A helical tyrosine stood out at this site on the target, a bacterial DNA binding domain-containing protein of the excisionase family: the starting nanobody both packed against it and hydrogen bonded to its backbone. All structures and shifts in binding described here were computed, and none was checked by experiment.

Target sequence: MTEEKSENLDLLSAEEAAVYLGFSVDYIYRLARANRIPHVTFGRRFIFRKTDLYNWVGTMVQGA

Starting nanobody: EVQLLESGGGEVQPGGSLRLSCAASGFTISNSVMSWYRQAPGKQREWVSVIFAAGTTRYAESVKGRFTISRDNAKNTLYLQMSSLRAEDTAVYYCTSLQYYDDESLDLYIYWGQGTLVTVKP

Structure prediction before any mutation:
């Protein structure tokens, strides 16, 4: 197992993003496929940056 | 039904402290993204702080180091501990929760409390 001593990773899988936000994993996938949540597509997977997610949550009020 | 009820606002001297509370019902706060927002007279609402379902917290730069968001899951209550208060912190403070109706809708909703007024005297 590779140690993480110099990494500063804030990348989340869809499952991790679901836990982070309190959503179901299916809902995370639906949001990503519809481009309603910040994500990166890597191959067949969606990857989520933590900083993008909390910025995204913060911008929702501004659109109200 | 989701309900949020803020309390703890009041008048305070500059440099003083207050703790705001937000009693939540209709959902479990530990499973939700919870936030504090504020709105000063004549200004747009601004984000203050967030606690994510996993427990990670973030703060607006203007309050970082002075405010602390926390929750008591047993009481289903969100808190904002405010210290080193300044005149520019005067505002109505709102507790919020990010929700969605069901797994079929892509619409996200922010539920808002009624607000609690914090006044920092000049």
């Amino acid at each position: 197992m590779t140690e993480e001593k110099s990494e500063n990773l804030d990348l989340l899988s869809a499952e991790e993003a679901a836990v982070y936000l309190g959503f179901s994993v299916d809902y995370i996938y639906r949001l990503a496929r519809a481009n309603r949540i910040p994500h990166v597509t890597f191959g067949r997977r969606f990857i989520f940056r933590k900083t993008d997610l909390y910025n995204w949550v913060g911008t929702m009020v501004q659109g109200a | 039904e989701v309900q949020l009820l803020e309390s703890g606002g009041g008048e305070v001297q500059p440099g003083g402290s207050l703790r705001l509370s937000c009693a939540a019902s209709g959902f479990t706060i530990s499973n939700s993204v919870m936030s504090w927002y504020r709105q000063a007279p004549g200004k747009q609402r601004e984000w203050v702080s967030v606690i994510f379902a996993a427990g990670t917290t973030r703060y607006a730069e203007s309050v970082k180091g002075r405010f602390t968001i926390s929750r008591d899951n047993a009481k289903n209550t969100l808190y904002l501990q405010m210290s080193s208060l300044r005149a520019e912190d005067t505002a109505v403070y709102y507790c919020t929760s990010l929700q969605y109706y069901d797994d079929e809708s892509l619409d996200l909703y922010i539920y808002w409390g009624q607000g609690t007024l914090v006044t920092v005297k000049p």

Numbering runs sequentially along each chain and follows no antibody scheme. The tyrosine was target Tyr20, which the binder's CDR2 covered along with Leu21 and Tyr54. CDR3 lay across target Phe23, Tyr27 and Met60 and reached Arg30 and Arg36, while the binder's framework residues Tyr37 and Trp112 met target Val61.

The first variant changed binder Val33 to Pro, Thr56 to Gly and Arg58 to Pro. These residues had rested on target Leu21, Tyr20 and Tyr54, respectively. With the mutations introduced, what we saw was looser predicted binding. The nanobody could not be placed reliably on the target. Two prolines and a glycine may have disturbed the backbone supporting this face, though no single mutation could be blamed.

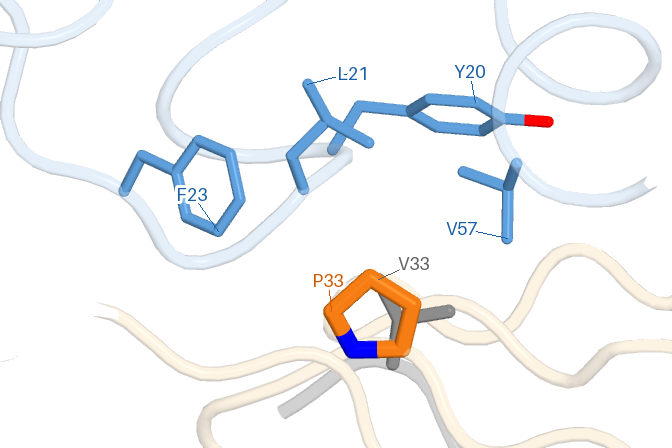
Binder Val33 to Pro, with the old side chain gray, the new one orange, and target Tyr20, Leu21, Phe23 and Val57 blue. Only one of the repeated predictions is pictured each time, with dashes for its possible hydrogen bonds; the text follows the consensus of the predictions, so the two can differ.

Binder Phe52, nestled among target Tyr20, Leu21, Tyr54 and Val57, was changed to Tyr. The nanobody was predicted to bind about equally well. The new ring lost Val57 but kept the other partners, suggesting that the hydroxyl was tolerated without adding anything. The starting sequence remained the working design.

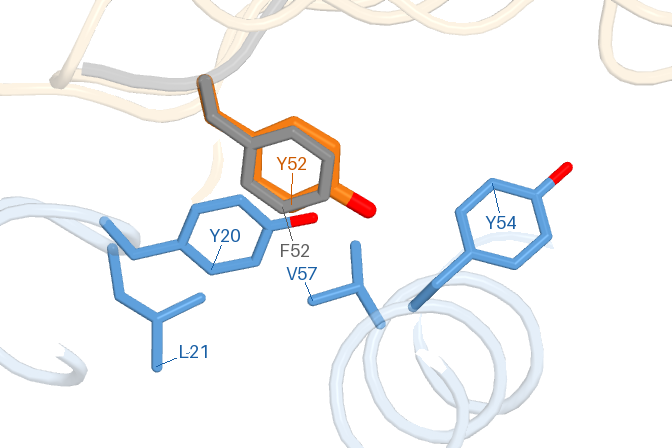
Binder Phe52 to Tyr, with target Tyr20, Leu21, Tyr54 and Val57.

In CDR3, Asp102 to Glu lengthened a residue that only grazed target Tyr27. Incorporating it boosted predicted affinity, and it entered the working design. Glu102 hydrogen bonded to target Ser24 and formed a salt bridge with Arg30, while neighbouring loop contacts to Tyr27 rearranged. The extra methylene probably brought the carboxylate within reach of these partners, outweighing the nearby like charge of target Asp26.

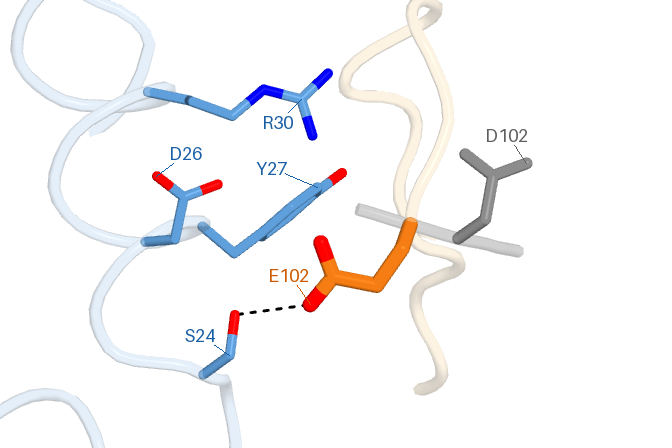
Binder Asp102 to Glu, with target Ser24, Asp26, Tyr27 and Arg30.

Next came binder Ser105 to Asp, at a position that now just brushed target Arg36. What we saw was steady predicted binding, and Ser stayed. The aspartate made only a glancing contact with target Tyr27 and no salt bridge, so its charge apparently went unused.

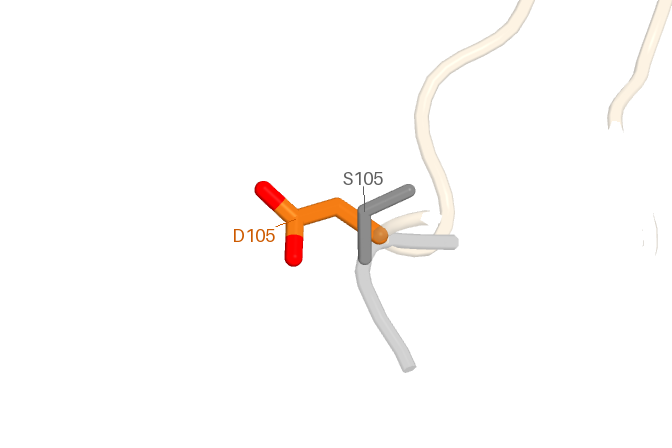
Binder Ser105 to Asp, with no target residue near enough to be drawn.

Binder Asp107 to Pro replaced a residue with a salt bridge to target Arg36 and a backbone hydrogen bond to Tyr27. The variant was expected to bind about as well as the working design and was not kept. Proline preserved the backbone bond and gave up the salt bridge. New contacts, including binder Val50 against target Tyr54, may have compensated.

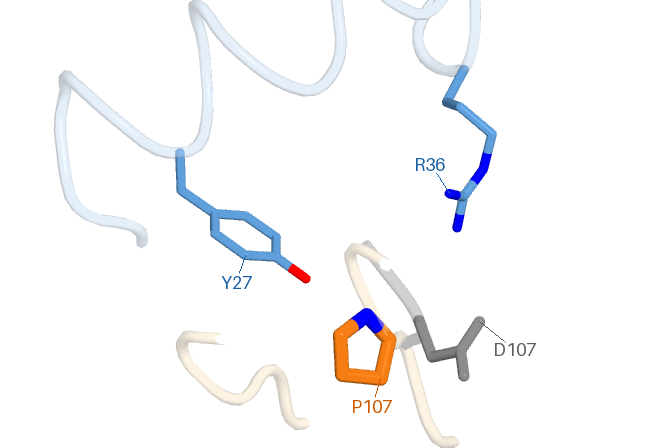
Binder Asp107 to Pro, with target Tyr27 and Arg36.

In CDR2, Ala53 to Met altered the residue that bonded backbone to backbone with target Tyr20 and leaned on Leu21. The mutation reduced predicted affinity and was dropped. No dependable bound arrangement emerged. With the two main chains so close, there was probably too little room for methionine.

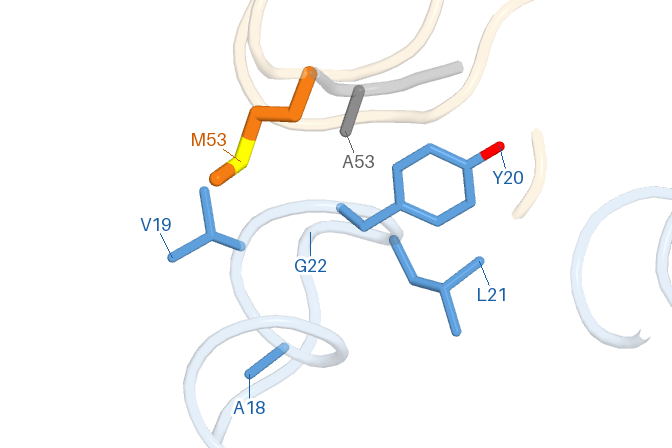
Binder Ala53 to Met, beside the target stretch from Ala18 to Gly22.

Binder Thr56, then in marginal contact with target Tyr20 and Lys50, was changed to Val. Modelled binding held steady, and Thr remained. Valine settled against Tyr20, but swapping a hydroxyl for a methyl seemed to add too little to matter.

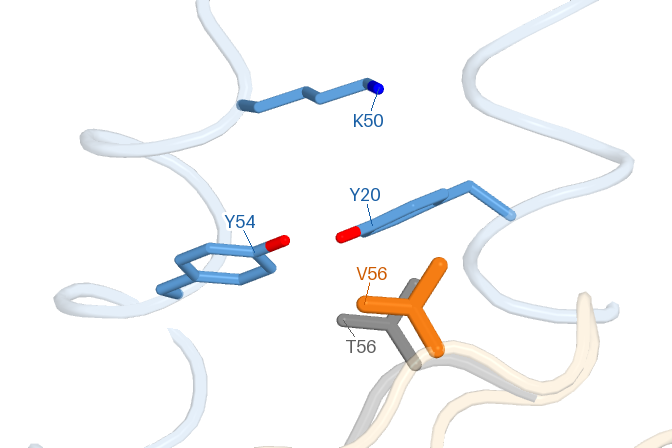
Binder Thr56 to Val, with target Tyr20, Lys50 and Tyr54.

Binder Thr56 to Glu started from the same faint contacts with target Tyr20 and Lys50. With this mutation, the nanobody was predicted to bind better, and Glu56 was carried forward. It lay against Tyr20, hydrogen bonded to it and formed a salt bridge with Lys50, although binder Glu102 lost its bridge to target Arg30. Since valine's packing alone had not helped, the polar interactions were the likely source of the gain.

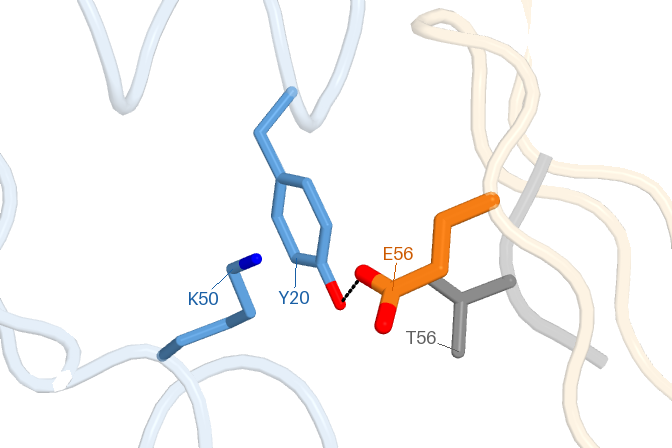
Binder Thr56 to Glu, with target Tyr20 and Lys50.

Binder Ile110 to Val trimmed a side chain lying on target Met60 and Val61. Incorporating it raised computed affinity, and it joined the working design. Valine kept only Val61, but binder Tyr37, Thr96 and Leu98 picked up target Gln62, Val61 and Val57, respectively, with Leu98 leaving target Phe23. The smaller residue may have let this target helix sit closer.

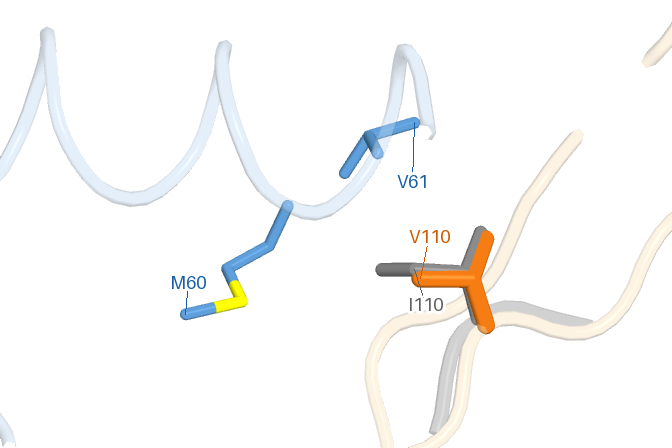
Binder Ile110 to Val, with target Met60 and Val61.

Binder Thr96, now touching target Val61, was changed to Phe. What we saw was far looser predicted binding, so Thr stayed. The ring reached target Val57 as well as Val61, but binder Tyr37, Ala54 and Val110 lost their respective contacts with target Gln62, Tyr20 and Val61. It probably acted as a wedge between surfaces that already fitted.

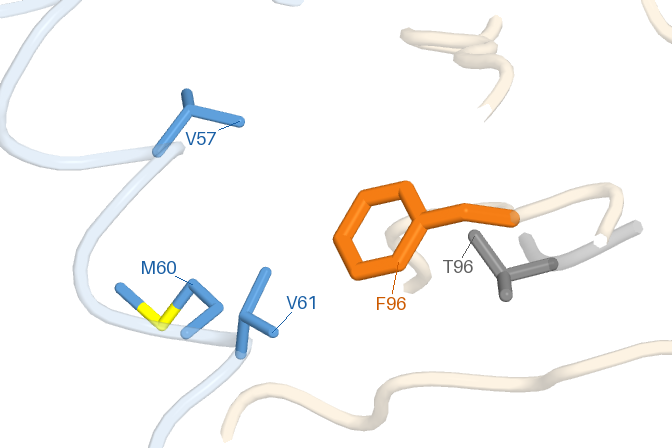
Binder Thr96 to Phe, with target Val57, Met60 and Val61.

Binder Glu104 to Ser removed a charge that by now only skimmed target Arg30. The nanobody was predicted to bind equally well, and the working design was unchanged. Serine was just as loosely associated with Arg30, suggesting that this side chain contributed little.

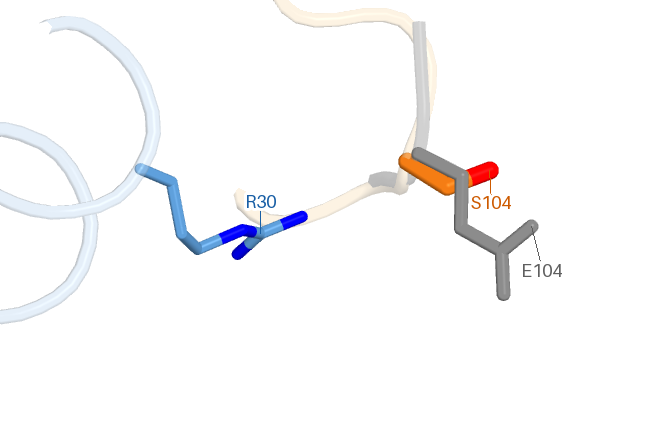
Binder Glu104 to Ser, with target Arg30.

Binder Glu56 to Arg reversed the charge of the residue that paired with target Lys50 and both packed and hydrogen bonded with Tyr20. This sharply reduced predicted affinity and was discarded. Arginine still lay on Tyr20 but made neither polar interaction, and contacts with target Val57 and Gln62 disappeared elsewhere. Repulsion from Lys50 probably compounded the loss.

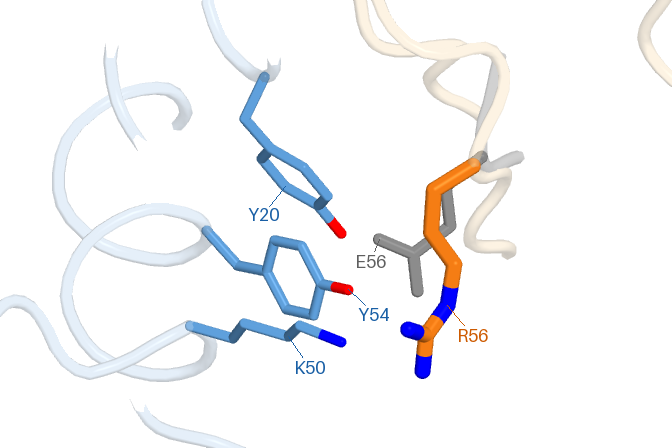
Binder Glu56 to Arg, with target Tyr20, Lys50 and Tyr54.

Another variant combined binder Glu56 to Thr, Leu98 to Met and Ser105 to Asp. The glutamate had engaged target Tyr20 and Lys50, the leucine Val57, and the serine, faintly, Arg36. Together they gave looser modelled binding, and none was kept. Met98 added target Phe23 and Asp105 made a backbone hydrogen bond to target Tyr27, while Thr56 retained only its packing. The earlier single mutations pointed to losing Glu56 as the likely cost, but Met98 was never tested alone.

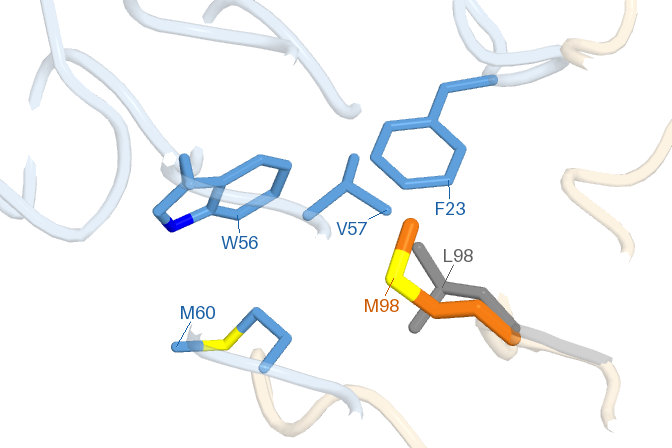
Binder Leu98 to Met, with target Phe23, Trp56, Val57 and Met60.

Binder Glu104 to Asp shortened the acid at the fringe of target Arg30. The variant was expected to bind about equally well, and Glu stayed. Aspartate did form a salt bridge with Arg30, but such pairs can repay little more than the cost of shedding water, which would fit the indifference to serine here.

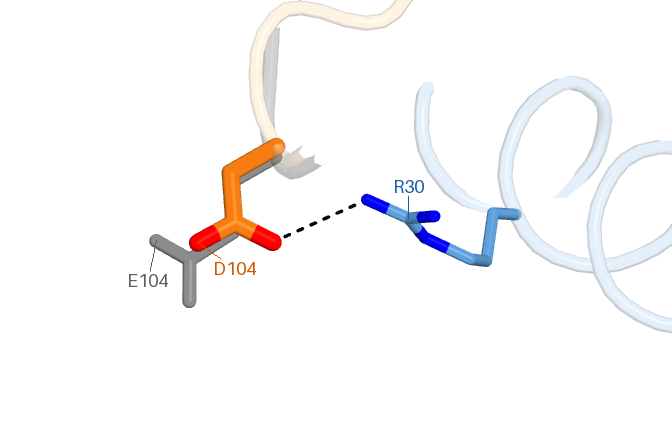
Binder Glu104 to Asp, with target Arg30.

Binder Glu56 to Ile put a hydrocarbon in place of the acid bonded to target Tyr20 and Lys50. Incorporating it lowered predicted affinity, and Glu was retained. Isoleucine packed against Tyr20 without the hydrogen bond or salt bridge, and binder Ala54 and Tyr37 also lost contacts. Again, packing seemed no substitute for the carboxylate.

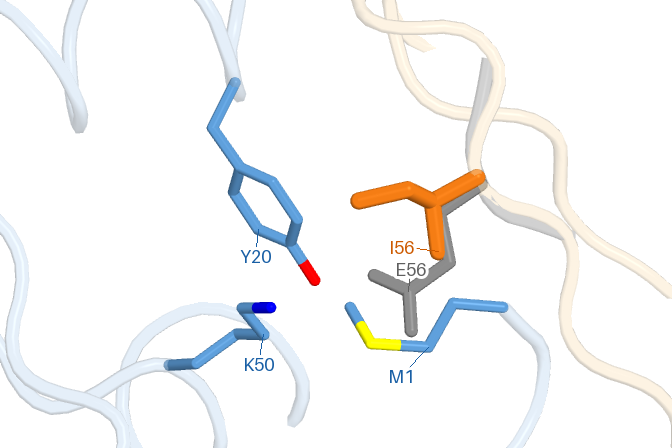
Binder Glu56 to Ile, with target Met1, Tyr20 and Lys50.

In CDR3, Tyr100 to Leu, Glu104 to Gln and Asp107 to Met were made together. Tyr100 had lain against target Phe23 and Tyr27 and hydrogen bonded to the Ser24 backbone. Glu104 had grazed target Arg30, and Asp107 had bonded to target Tyr27 and Arg36. What we saw was much looser predicted binding, and the set was dropped. Leu100 kept the packing without the hydrogen bond, Gln104 had no lasting contact, and Met107 scarcely reached target Tyr27. Positions 104 and 107 had tolerated other mutations, which cast suspicion on losing the tyrosine, though removing two acids near the target's arginines could also have mattered.

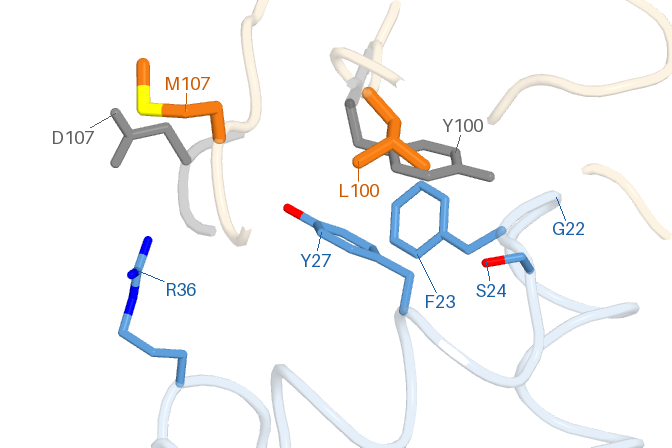
Binder Tyr100 to Leu and Asp107 to Met, with target Phe23, Ser24, Tyr27 and Arg36.

Binder Val110, resting on target Val61, was changed to Pro. The nanobody was predicted to bind better, and Pro110 entered the working design. Proline held Val61 and reached target Ala64, while binder Leu98 gained Val61 and binder Ala54 made a main-chain hydrogen bond with target Tyr20. The compact ring may have steadied CDR3 while still letting the helix approach closely.

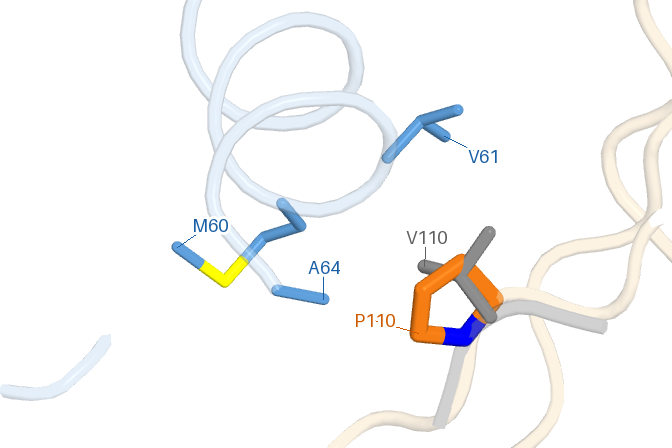
Binder Val110 to Pro, with target Met60, Val61 and Ala64.

Binder Glu56 to Asp, Tyr101 to Asp and Leu108 to Pro came as a set. Glu56 had held target Tyr20 and Lys50, Tyr101 had brushed target Tyr27, and Leu108 had sat against target Phe23, Trp56 and Met60. Incorporating them boosted computed affinity, and all were carried forward. Asp56 kept its Tyr20 interactions but lost the salt bridge, Asp101 had no persistent partner, and Pro108 kept leucine's contacts. Binder Glu102 now lay along target Tyr27 and Arg30, giving up its bond to Ser24. A stiffer loop was one possibility, but the contacts did not clearly explain the gain and no mutation was isolated.

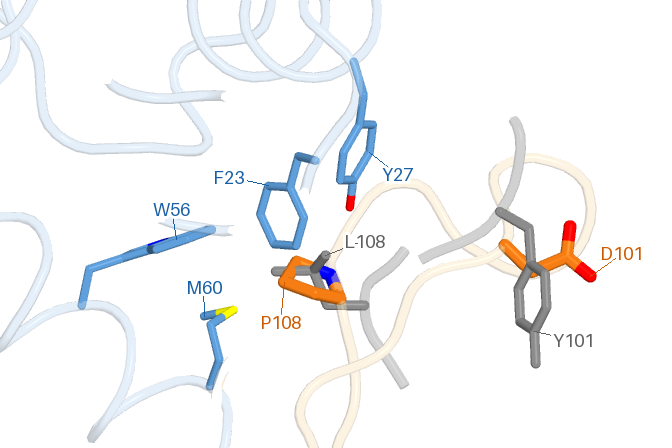
Binder Leu108 to Pro and Tyr101 to Asp, with target Phe23, Tyr27, Trp56 and Met60.

Binder Phe52 to Trp enlarged the ring lying against target Tyr20, Leu21 and Tyr54. The prediction was looser binding, so Phe stayed. Tryptophan added a hydrogen bond to Tyr20 and reached target Leu53 and Val57, and binder Asp56 gained a salt bridge with target Lys50. These added contacts did not explain the decline, though accommodating the larger ring may have caused strain.

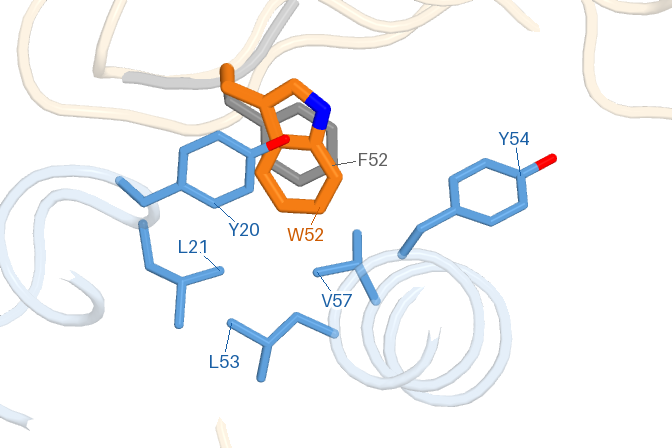
Binder Phe52 to Trp, with target Tyr20, Leu21, Leu53, Tyr54 and Val57.

The best design overall carried Thr56 to Asp, Tyr101 to Asp, Asp102 to Glu, Leu108 to Pro and Ile110 to Pro. It was predicted to bind far better than the starting nanobody, with a confidently modelled interface.

Final nanobody: EVQLLESGGGEVQPGGSLRLSCAASGFTISNSVMSWYRQAPGKQREWVSVIFAAGDTRYAESVKGRFTISRDNAKNTLYLQMSSLRAEDTAVYYCTSLQYDEDESLDPYPYWGQGTLVTVKP

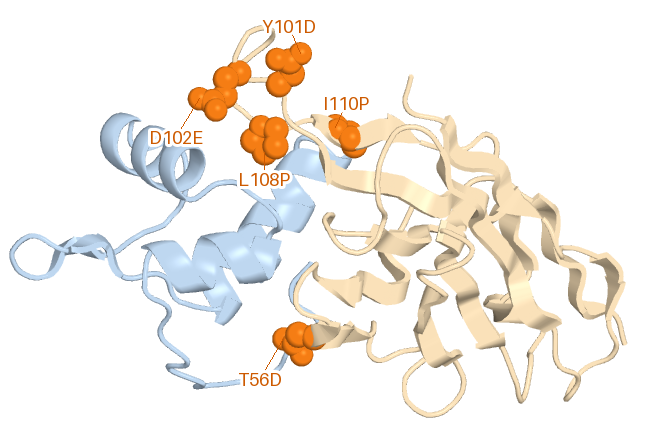
The whole final complex, with the target pale blue, the binder pale orange and the side chains that differ from the start as orange spheres.

Around target Tyr20, Leu21 and Tyr54, the predictions favored a close-fitting CDR2, with a phenylalanine-sized ring at binder position 52, a small residue at 53 and an acid at 56. That acid hydrogen bonded to target Tyr20 near Lys50; Glu helped on its own, whereas Asp was tested only alongside other mutations. Along target Phe23, Tyr27, Arg30 and Arg36, they favored Glu at binder position 102 and probably Tyr at 100. Binder Leu106 also packed here but was never varied, while positions 104, 105 and 107 tolerated the single mutations tried. Against the hydrophobic helix bearing target Trp56, Met60 and Val61, they favored compact nonpolar residues, with Pro at binder position 110 and, less certainly, at 108.

The predictions argued against added bulk at binder positions 53 and 96, tryptophan at 52, and losing the acid at 56, above all to a positive charge. They also disfavored prolines at 33 and 58 combined with glycine at 56, and removing Tyr100 together with the acids at 104 and 107. Extra contacts alone were a poor guide to predicted affinity, which seemed to depend more on matching charge and leaving the two surfaces room to close.